The target is a bacterial PTS EIIA type-2 domain-containing protein.

Target sequence: MLMKIYQYLQPENIYLDVPLDDKDAVLWFVAEAFASKGVVKDSTLLYEGMKQREETMSTGIGHGIGIPHAASNETSRPALVLVRLLRAVNFDSIDGKPVKIVLALVVPGEKVDTHLQMLAGVARLCQNPDFVNIVNAASDSSALGKQIENLEEATTLL

Starting binder sequence: MASELYKEFKKEFQRFEKIKKRNGGKDSQLLLIKYEILDLVRDNQTDETLEKLIEFLKEYLKKYQ

Predicted starting complex, target first:
């Protein structure tokens, strides 16, 4: 059973049409977004963790999606941020295509099974073409959050 | 004790690797999970980490049976 992630995507965690120029700017933006919400205290430390993870293998998993992530000892619960970029950026993605949808993840340190369950759930959702279509078509964050919930509930019942 | 857990982990990881090679339609998800597991083992190979990885792999692989 994959973990459902829509409950971590409140409207305040969804950013639409964000103008960023490259992968590094994306990592900084999401690290600062998590810090502004109190998920972490040190946005620089989080950025460095995400950057180090990207250097192992890009989290650009194809189809225009990146899932930058890191563990942090500053949080006790998983957190997600969804960003639709104004224009696609190079992320060194597995399929060679630029990224326009970013789903960033922070998990508590030393919670190995939670880390893997969240990442697997995120990756599975991002492989669904309906997810990509509804994110690209969205005009507001509240409607998008509800559409993601409906999509995940429909997939789980199958 | 640790070597027994590591052997069990290696067994489950090899099962995962075989399925990863056979399952072209989900390659990016499986590849991402592979490197997360390798990073976790590299950074923190404790009995607790190995036990959690074994449990995750067994549960994850059920959908490919």
């Amino acid at each position: 059973m994959l973990m459902k992630i829509y409950q971590y995507l409140q409207p305040e965690n969804i950013y639409l049409d964000v103008p960023l120029d490259d992968k590094d700017a994306v990592l900084w933006f999401v690290a600062e977004a998590f810090a502004s919400k109190g998920v972490v205290k040190d946005s620089t430390l989080l950025y460095e963790g995400m950057k180090q993870r990207e250097e192992t293998m890009s989290t650009g998993i194809g189809h225009g999606i990146g899932i930058p992530h890191a563990a942090s000892n500053e949080t006790s619960r998983p957190a997600l941020v969804l960003v639709r970029l104004l224009r696609a950026v190079n992320f060194d993605s597995i399929d060679g295509k630029p990224v326009k949808i970013v789903l960033a993840l922070v998990v508590p340190g030393e919670k190995v099974d939670t880390h893997l369950q969240m990442l697997a759930g995120v990756a599975r959702l991002c492989q669904n073409p309906d997810f990509v279509n509804i994110v690209n078509a969205a005009s507001d964050s509240s409607a998008l959050g509800k559409q993601i919930e409906n999509l995940e509930e429909a997939t789980t019942l199958l | 004790m640790a070597s027994e857990l590591y052997k069990e982990f290696k067994k489950e990881f090899q099962r995962f690797e075989k399925i990863k090679k056979r399952n072209g339609g989900k390659d990016s998800q499986l590849l991402l999970i592979k490197y997360e597991i390798l990073d976790l083992v590299r950074d923190n190979q404790t009995d607790e980490t190995l036990e959690k990885l074994i449990e995750f792999l067994k549960e994850y692989l059920k959908k490919y049976q």

All structures and binding effects described here come from computation, and however plausible, they are predictions rather than measurements.

What happens when the starting binder receives L40I+K63E?

The calculation favors this variant, which becomes the parent sequence. The starting design has no reliable placement on the target, but now I40, in the binder's second helix, rests against target V112 and L116, while E63, in the third helix, touches target L2. Isoleucine plausibly suits that nonpolar patch, though the two replacements share the credit.

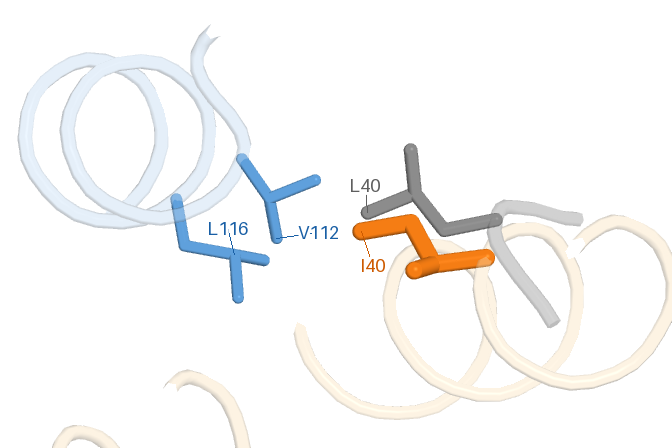
Binder L40I is shown by target V112 and L116, with the old side chain gray, the new one orange and target residues blue. Here and below, any dashes link polar atoms that lie close in one sampled model; the discussion ignores those that don't recur across predictions.

How does the parent sequence respond to D27N+L32I?

The pair is predicted to be harmless, but offers no gain and is not kept. Binder loop position 27 hydrogen-bonds to target Q127 as either aspartate or asparagine, so its charge seems dispensable. In the second helix, I32 keeps the leucine's contacts with target I61 and L119 and adds M57.

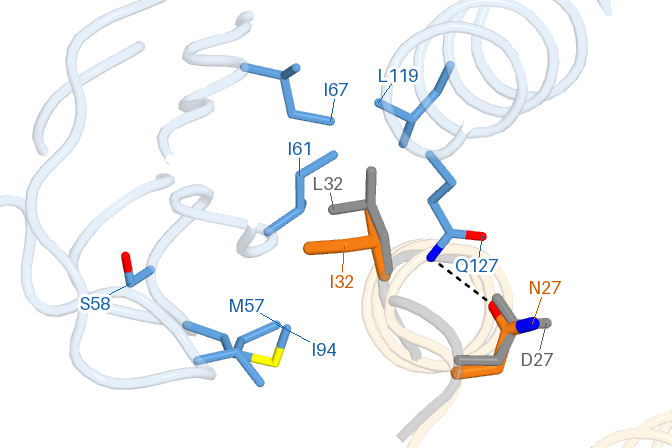
Binder D27N and L32I are shown with target M57, I61, L119 and Q127.

What does I33W+E36L do in the second helix?

It scores below the parent sequence and is dropped. Binder I33 normally lies against target L119 and A120, while binder E36 forms a salt bridge with target R53 and hydrogen bonds with H69 and H115. The variant cannot be placed with confidence. Leucine can make none of those polar links, and tryptophan may be too bulky, so either could be responsible.

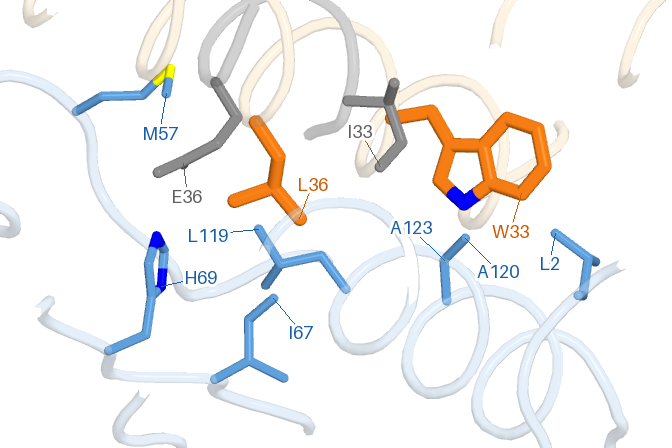
Binder I33W and E36L are shown with target H69, L119 and A120.

How does L32I+I37V+L53I fare?

This is a predicted gain, and all three replacements carry forward. Binder I32 now meets target M57, T59, I61 and I67, where leucine met I61 and L119. Binder V37 keeps the contact with target L116, and position 53 in the third helix still only grazes target V112 and L116. The wider reach of I32 may help, but L32I brought no gain alongside D27N, so it cannot take the credit alone.

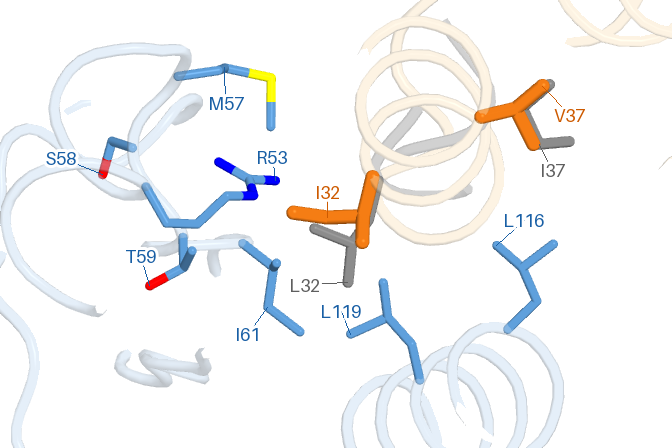
Binder L32I and I37V are shown with target M57, T59, I61, L116 and L119.

What is the effect of L31F+I33R+E63Q?

The calculation strongly disfavors it, so the parent sequence stays. In the parent, binder L31 touches target M57 and I94, binder I33 covers target L119 and A120, and binder E63 has come to form a salt bridge with target R124. The variant has no dependable binding mode. A long, charged arginine facing a nonpolar patch is a plausible cause, though not an isolated one.

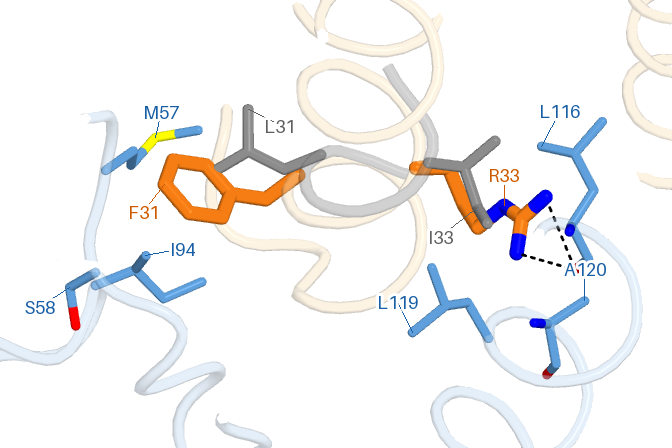
Binder L31F and I33R are shown with target M57, I94, L119 and A120.

Where does L31V+Y35H leave the design?

It scores above the parent sequence and replaces it. The smaller binder V31 stays against target M57 but lets go of I94 in this model. One helical turn along, binder H35 preserves the tyrosine's contact with target M57 and adds contact and a hydrogen bond with T56. A compact polar ring may suit a spot where a hydroxyl adjoins a nonpolar side chain.

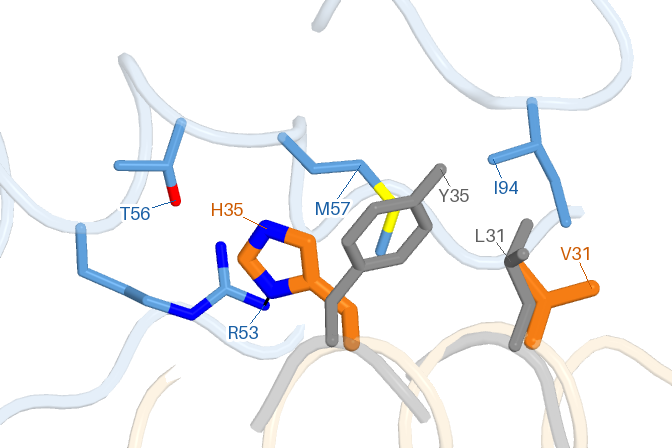
Binder L31V and Y35H are shown with target T56, M57 and I94.

What comes of F16L+T49N?

The pair is predicted to be helpful and is retained. Binder position 16, in the first helix, has no lasting contact with the target before or after. In the third helix, N49 settles against target V112, which the threonine only brushed. So modest a change in contacts does not fully explain the result.

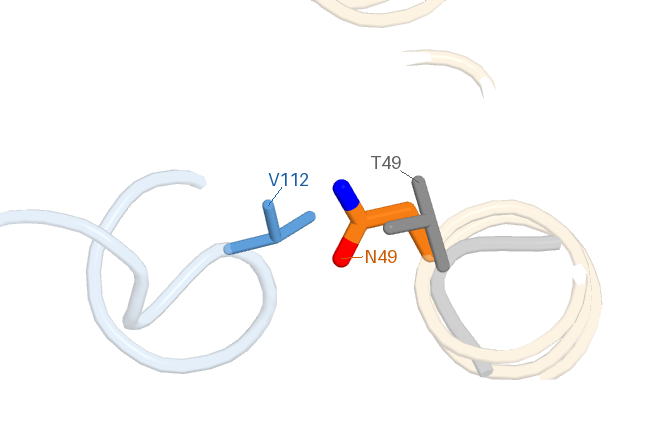
Binder T49N is shown beside target V112.

How is S28Q+I32V+E36L judged?

The result is a large predicted loss, and the variant is discarded. In the parent sequence, binder S28 hydrogen-bonds to target Q127 and the backbone of I61, and binder I32 contacts target T59, I61 and I67. The variant alters both, removes the E36 carboxylate, and no longer docks convincingly. Both variants containing E36L have lost ground, which suggests that leucine cannot satisfy target R53, H69 and H115.

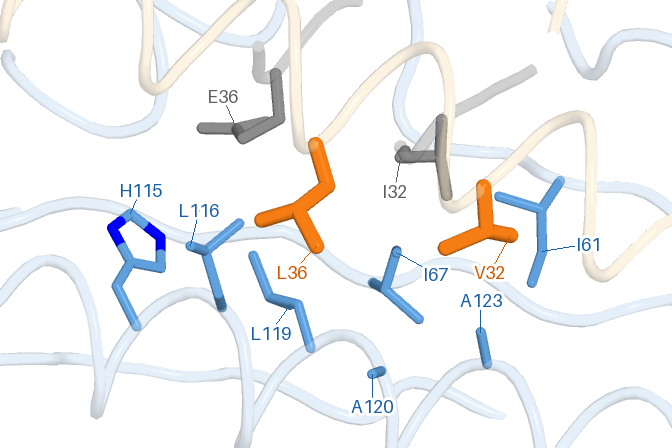
Binder I32V and E36L are shown with target I61, I67, H115 and L119.

What follows from F56Y+E59D in the third helix?

This variant scores far below the parent sequence and is set aside. Binder F56 lies across target L116, Q117 and A120, whereas Y56 gives up A120 and hydrogen-bonds to the backbone of L116. Binder D59 bonds to the backbone of target M1, which the glutamate only skimmed, and binder V31 loses a contact with target I94 seen in the parent's model. New hydrogen bonds may not repay the cost of stripping water from polar groups, though the contacts hardly explain so large a drop.

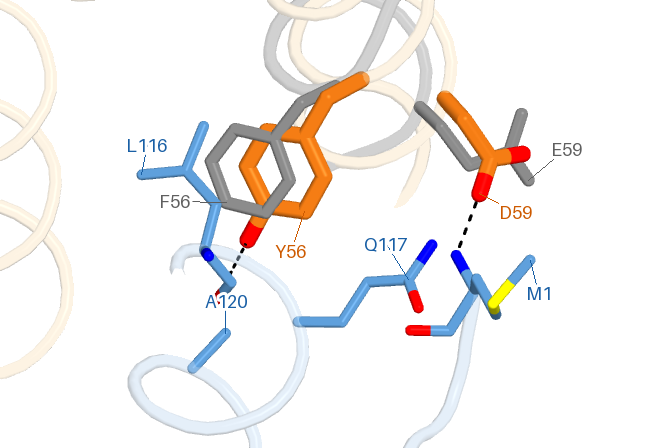
Binder F56Y and E59D are shown with target M1, L116, Q117 and A120.

What does the calculation make of E36Q+D39E+F56L?

It strongly disfavors the combination, and the parent sequence stands. No trustworthy complex emerges. Glutamine at binder position 36 can still form hydrogen bonds but lacks the charge for a salt bridge with target R53. Leucine at 56 removes the ring that covered target L116, Q117 and A120, and glutamate lengthens a side chain at 39 that only just reached target R53 and T56. Any of these could contribute.

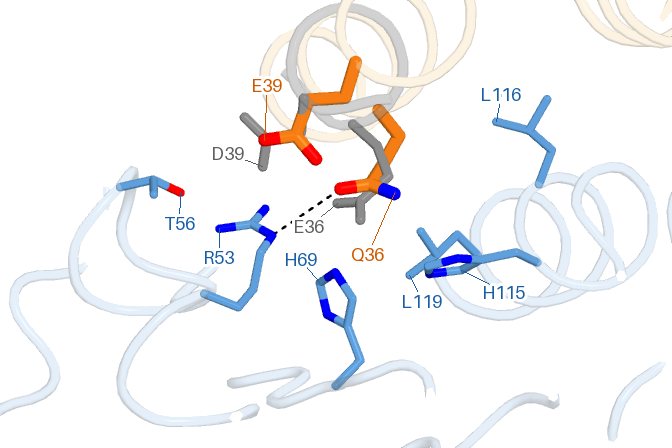
Binder E36Q and D39E are shown with target R53, T56, H69 and H115.

How does S28A+Q29E+D39N compare with the parent sequence?

It is favored by the calculation and becomes the new parent. Binder A28 gives up the serine's hydrogen bonds yet still touches target I61 and Q127. Binder E29 keeps the glutamine's contacts with target A123 and R124, adds a salt bridge to R124, and has a backbone hydrogen bond with Q127. Binder N39 gains a hydrogen bond to target T56. Elsewhere, binder K52 bonds to the backbone of target E110, while binder V31 and F56 lose target I94 and A120, respectively. The new polar links plausibly outweigh what is lost.

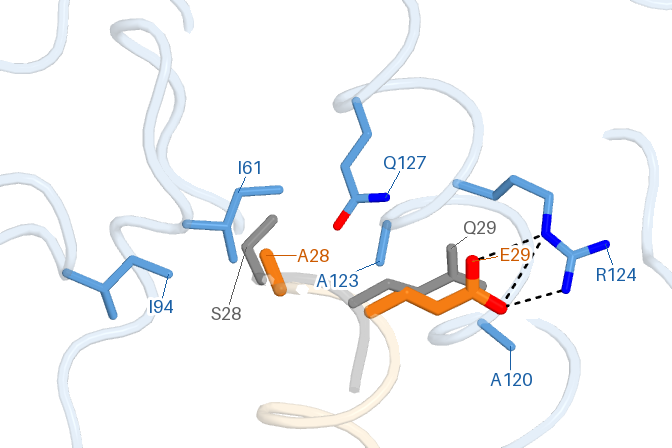
Binder S28A and Q29E are shown with target I61, A123, R124 and Q127.

What happens with I40Y+E59F+E63W?

These three aromatic replacements are predicted to be very harmful and are not adopted. Binder Y40 keeps target V112 but leaves L116 and hydrogen-bonds to H115, while binder E36 loses its own bond to that histidine and its contact with L116. Binder F59 touches target M1 as the glutamate did, and W63 trades the salt bridge with target R124 for a glancing contact with M1. The tyrosine may be displacing E36 from its partners.

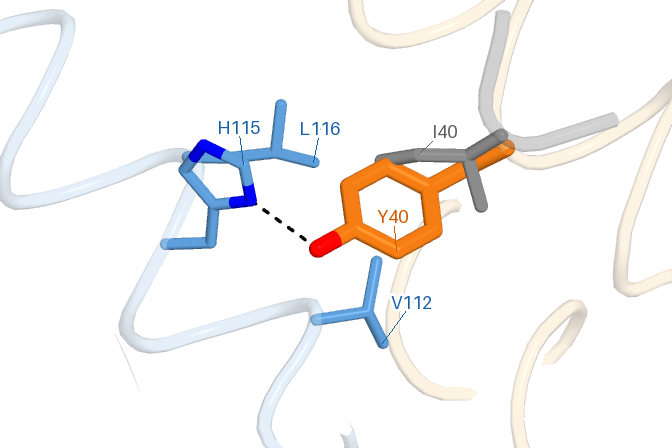
Binder I40Y is shown with target V112, H115 and L116.

What is the outcome of E17F+E29Q?

A large predicted loss leaves the parent sequence in place. Binder position 17, in the first helix, makes no steady contact either way. Binder Q29 still meets target A123, R124 and Q127, but the salt bridge is gone. Binder E36 also slips off target H115 and L116, and binder K52 loses its bond to target E110, despite added contacts of binder E36 with target R53 and binder F56 with target A120. The missing charge at 29 is a likely contributor.

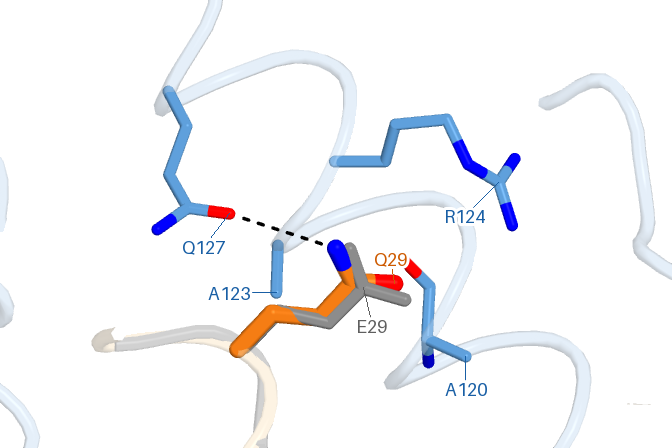
Binder E29Q, from E17F+E29Q, is shown with target A123, R124 and Q127.

And what about F9L+E29Q?

This pairing is disfavored too, though less heavily, and is dropped. Binder position 9, also in the first helix, stays clear of the target. The salt bridge to target R124 again disappears from position 29, and the same shifts recur at binder E36, K52 and F56. Two losses sharing E29Q support a role for the glutamate, while their different sizes hint that the first helix matters indirectly, perhaps through the binder's fold.

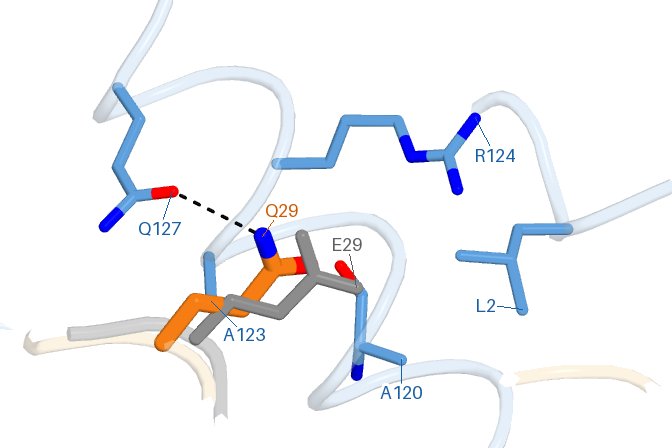
Binder E29Q, from F9L+E29Q, is shown with target A123, R124 and Q127.

How does the design take E29N+I32E+F56K?

It scores far below the parent sequence and is rejected, with its position on the target left uncertain. Binder N29 cannot form the salt bridge to target R124. Charges also replace binder I32, which contacts target I67 and L119 in the parent, and binder F56, which contacts target M1, L116 and Q117. Burying charges against such largely nonpolar surfaces is probably costly.

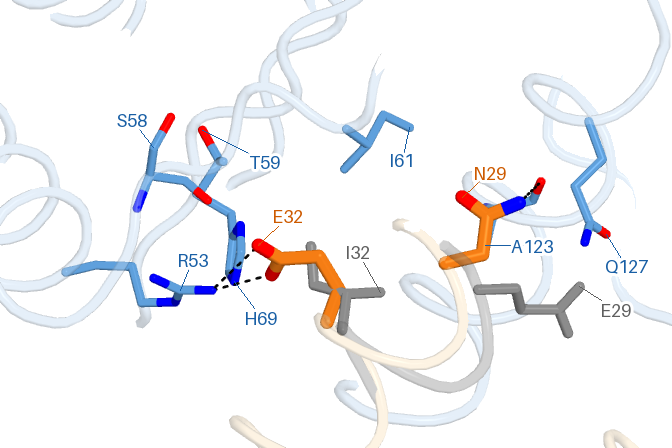
Binder E29N and I32E are shown with target R53, I61, H69, A123 and Q127.

What does I33L+R42H+E63Q bring?

The calculation is essentially indifferent, and the parent sequence is kept. Binder L33 stays on target A120 and exchanges L119 for L116. Binder H42 loses the arginine's faint contact with target T56, and binder Q63 holds target R124 by a hydrogen bond instead of a salt bridge. Position 33 thus seems to accept a similar aliphatic residue, and the charge at 63 appears optional.

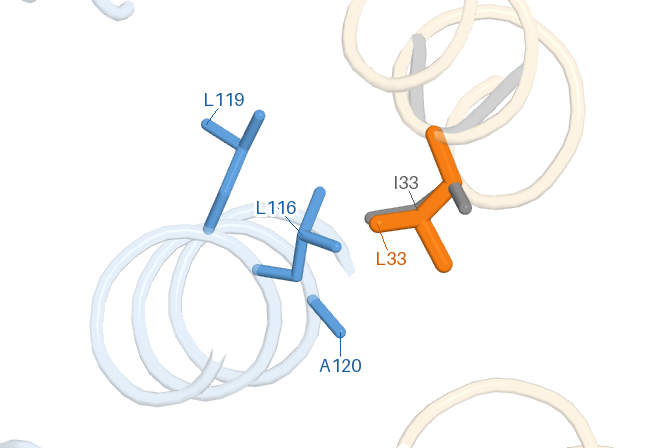
Binder I33L is shown with target L116, L119 and A120.

What results from H35N+N39D+Y60F?

The set is predicted to be harmful and is not carried forward. Binder N35 still touches target M57, but positions 35 and 39 both lose their hydrogen bonds to target T56, with D39 turning to a salt bridge with target R53. Binder F60 rests against target A120, which the tyrosine only grazed, and binder F56 regains it too. Binder K52 and E59 lose target E110 and M1, respectively. The new salt bridge apparently does not make up for these losses.

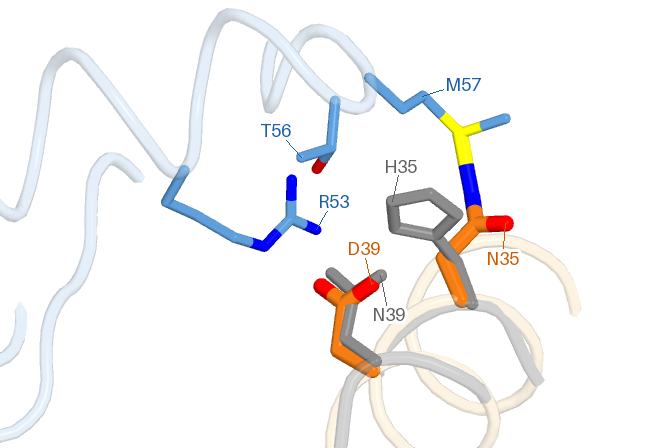
Binder H35N and N39D are shown with target R53, T56 and M57.

Which design comes out best overall?

It is the parent sequence established by S28A+Q29E+D39N, which also carries F16L+L31V+L32I+Y35H+I37V+L40I+T49N+L53I+K63E. It scores far above the starting design and has a confidently predicted interface.

Final binder sequence: MASELYKEFKKEFQRLEKIKKRNGGKDAELVIIKHEVLNIVRDNQTDENLEKIIEFLKEYLKEYQ

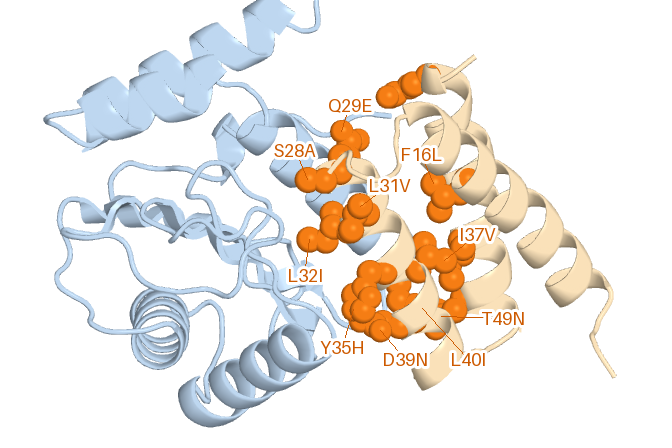
The whole final complex is shown with the target pale blue, the binder pale orange and side chains that differ from the start as orange spheres.

What does this target want from a binder?

The predictions favor an interface carried by the binder's second helix and supported by its third, although replacements made in groups leave individual contributions uncertain. Medium-sized aliphatic side chains at binder positions 31, 32, 33, 37 and 40 suit the nonpolar surface of target M57, I67, V112, L116, L119 and A120. A small residue at 28 fits by target I61, and phenylalanine at 56 covers target M1, L116 and Q117.

Among polar contacts, the calculation prefers binder E36 for target R53, H69 and H115, binder E29 for target R124, and binder H35 and N39 as hydrogen-bond partners for target T56. At binder position 63, either glutamate or glutamine appears able to engage target R124.

The predictions argue against removing the charge at binder position 29 or 36, placing charges at 32, 33 or 56, putting large aromatics at 31, 33 or 40, and exchanging F56 for tyrosine or leucine.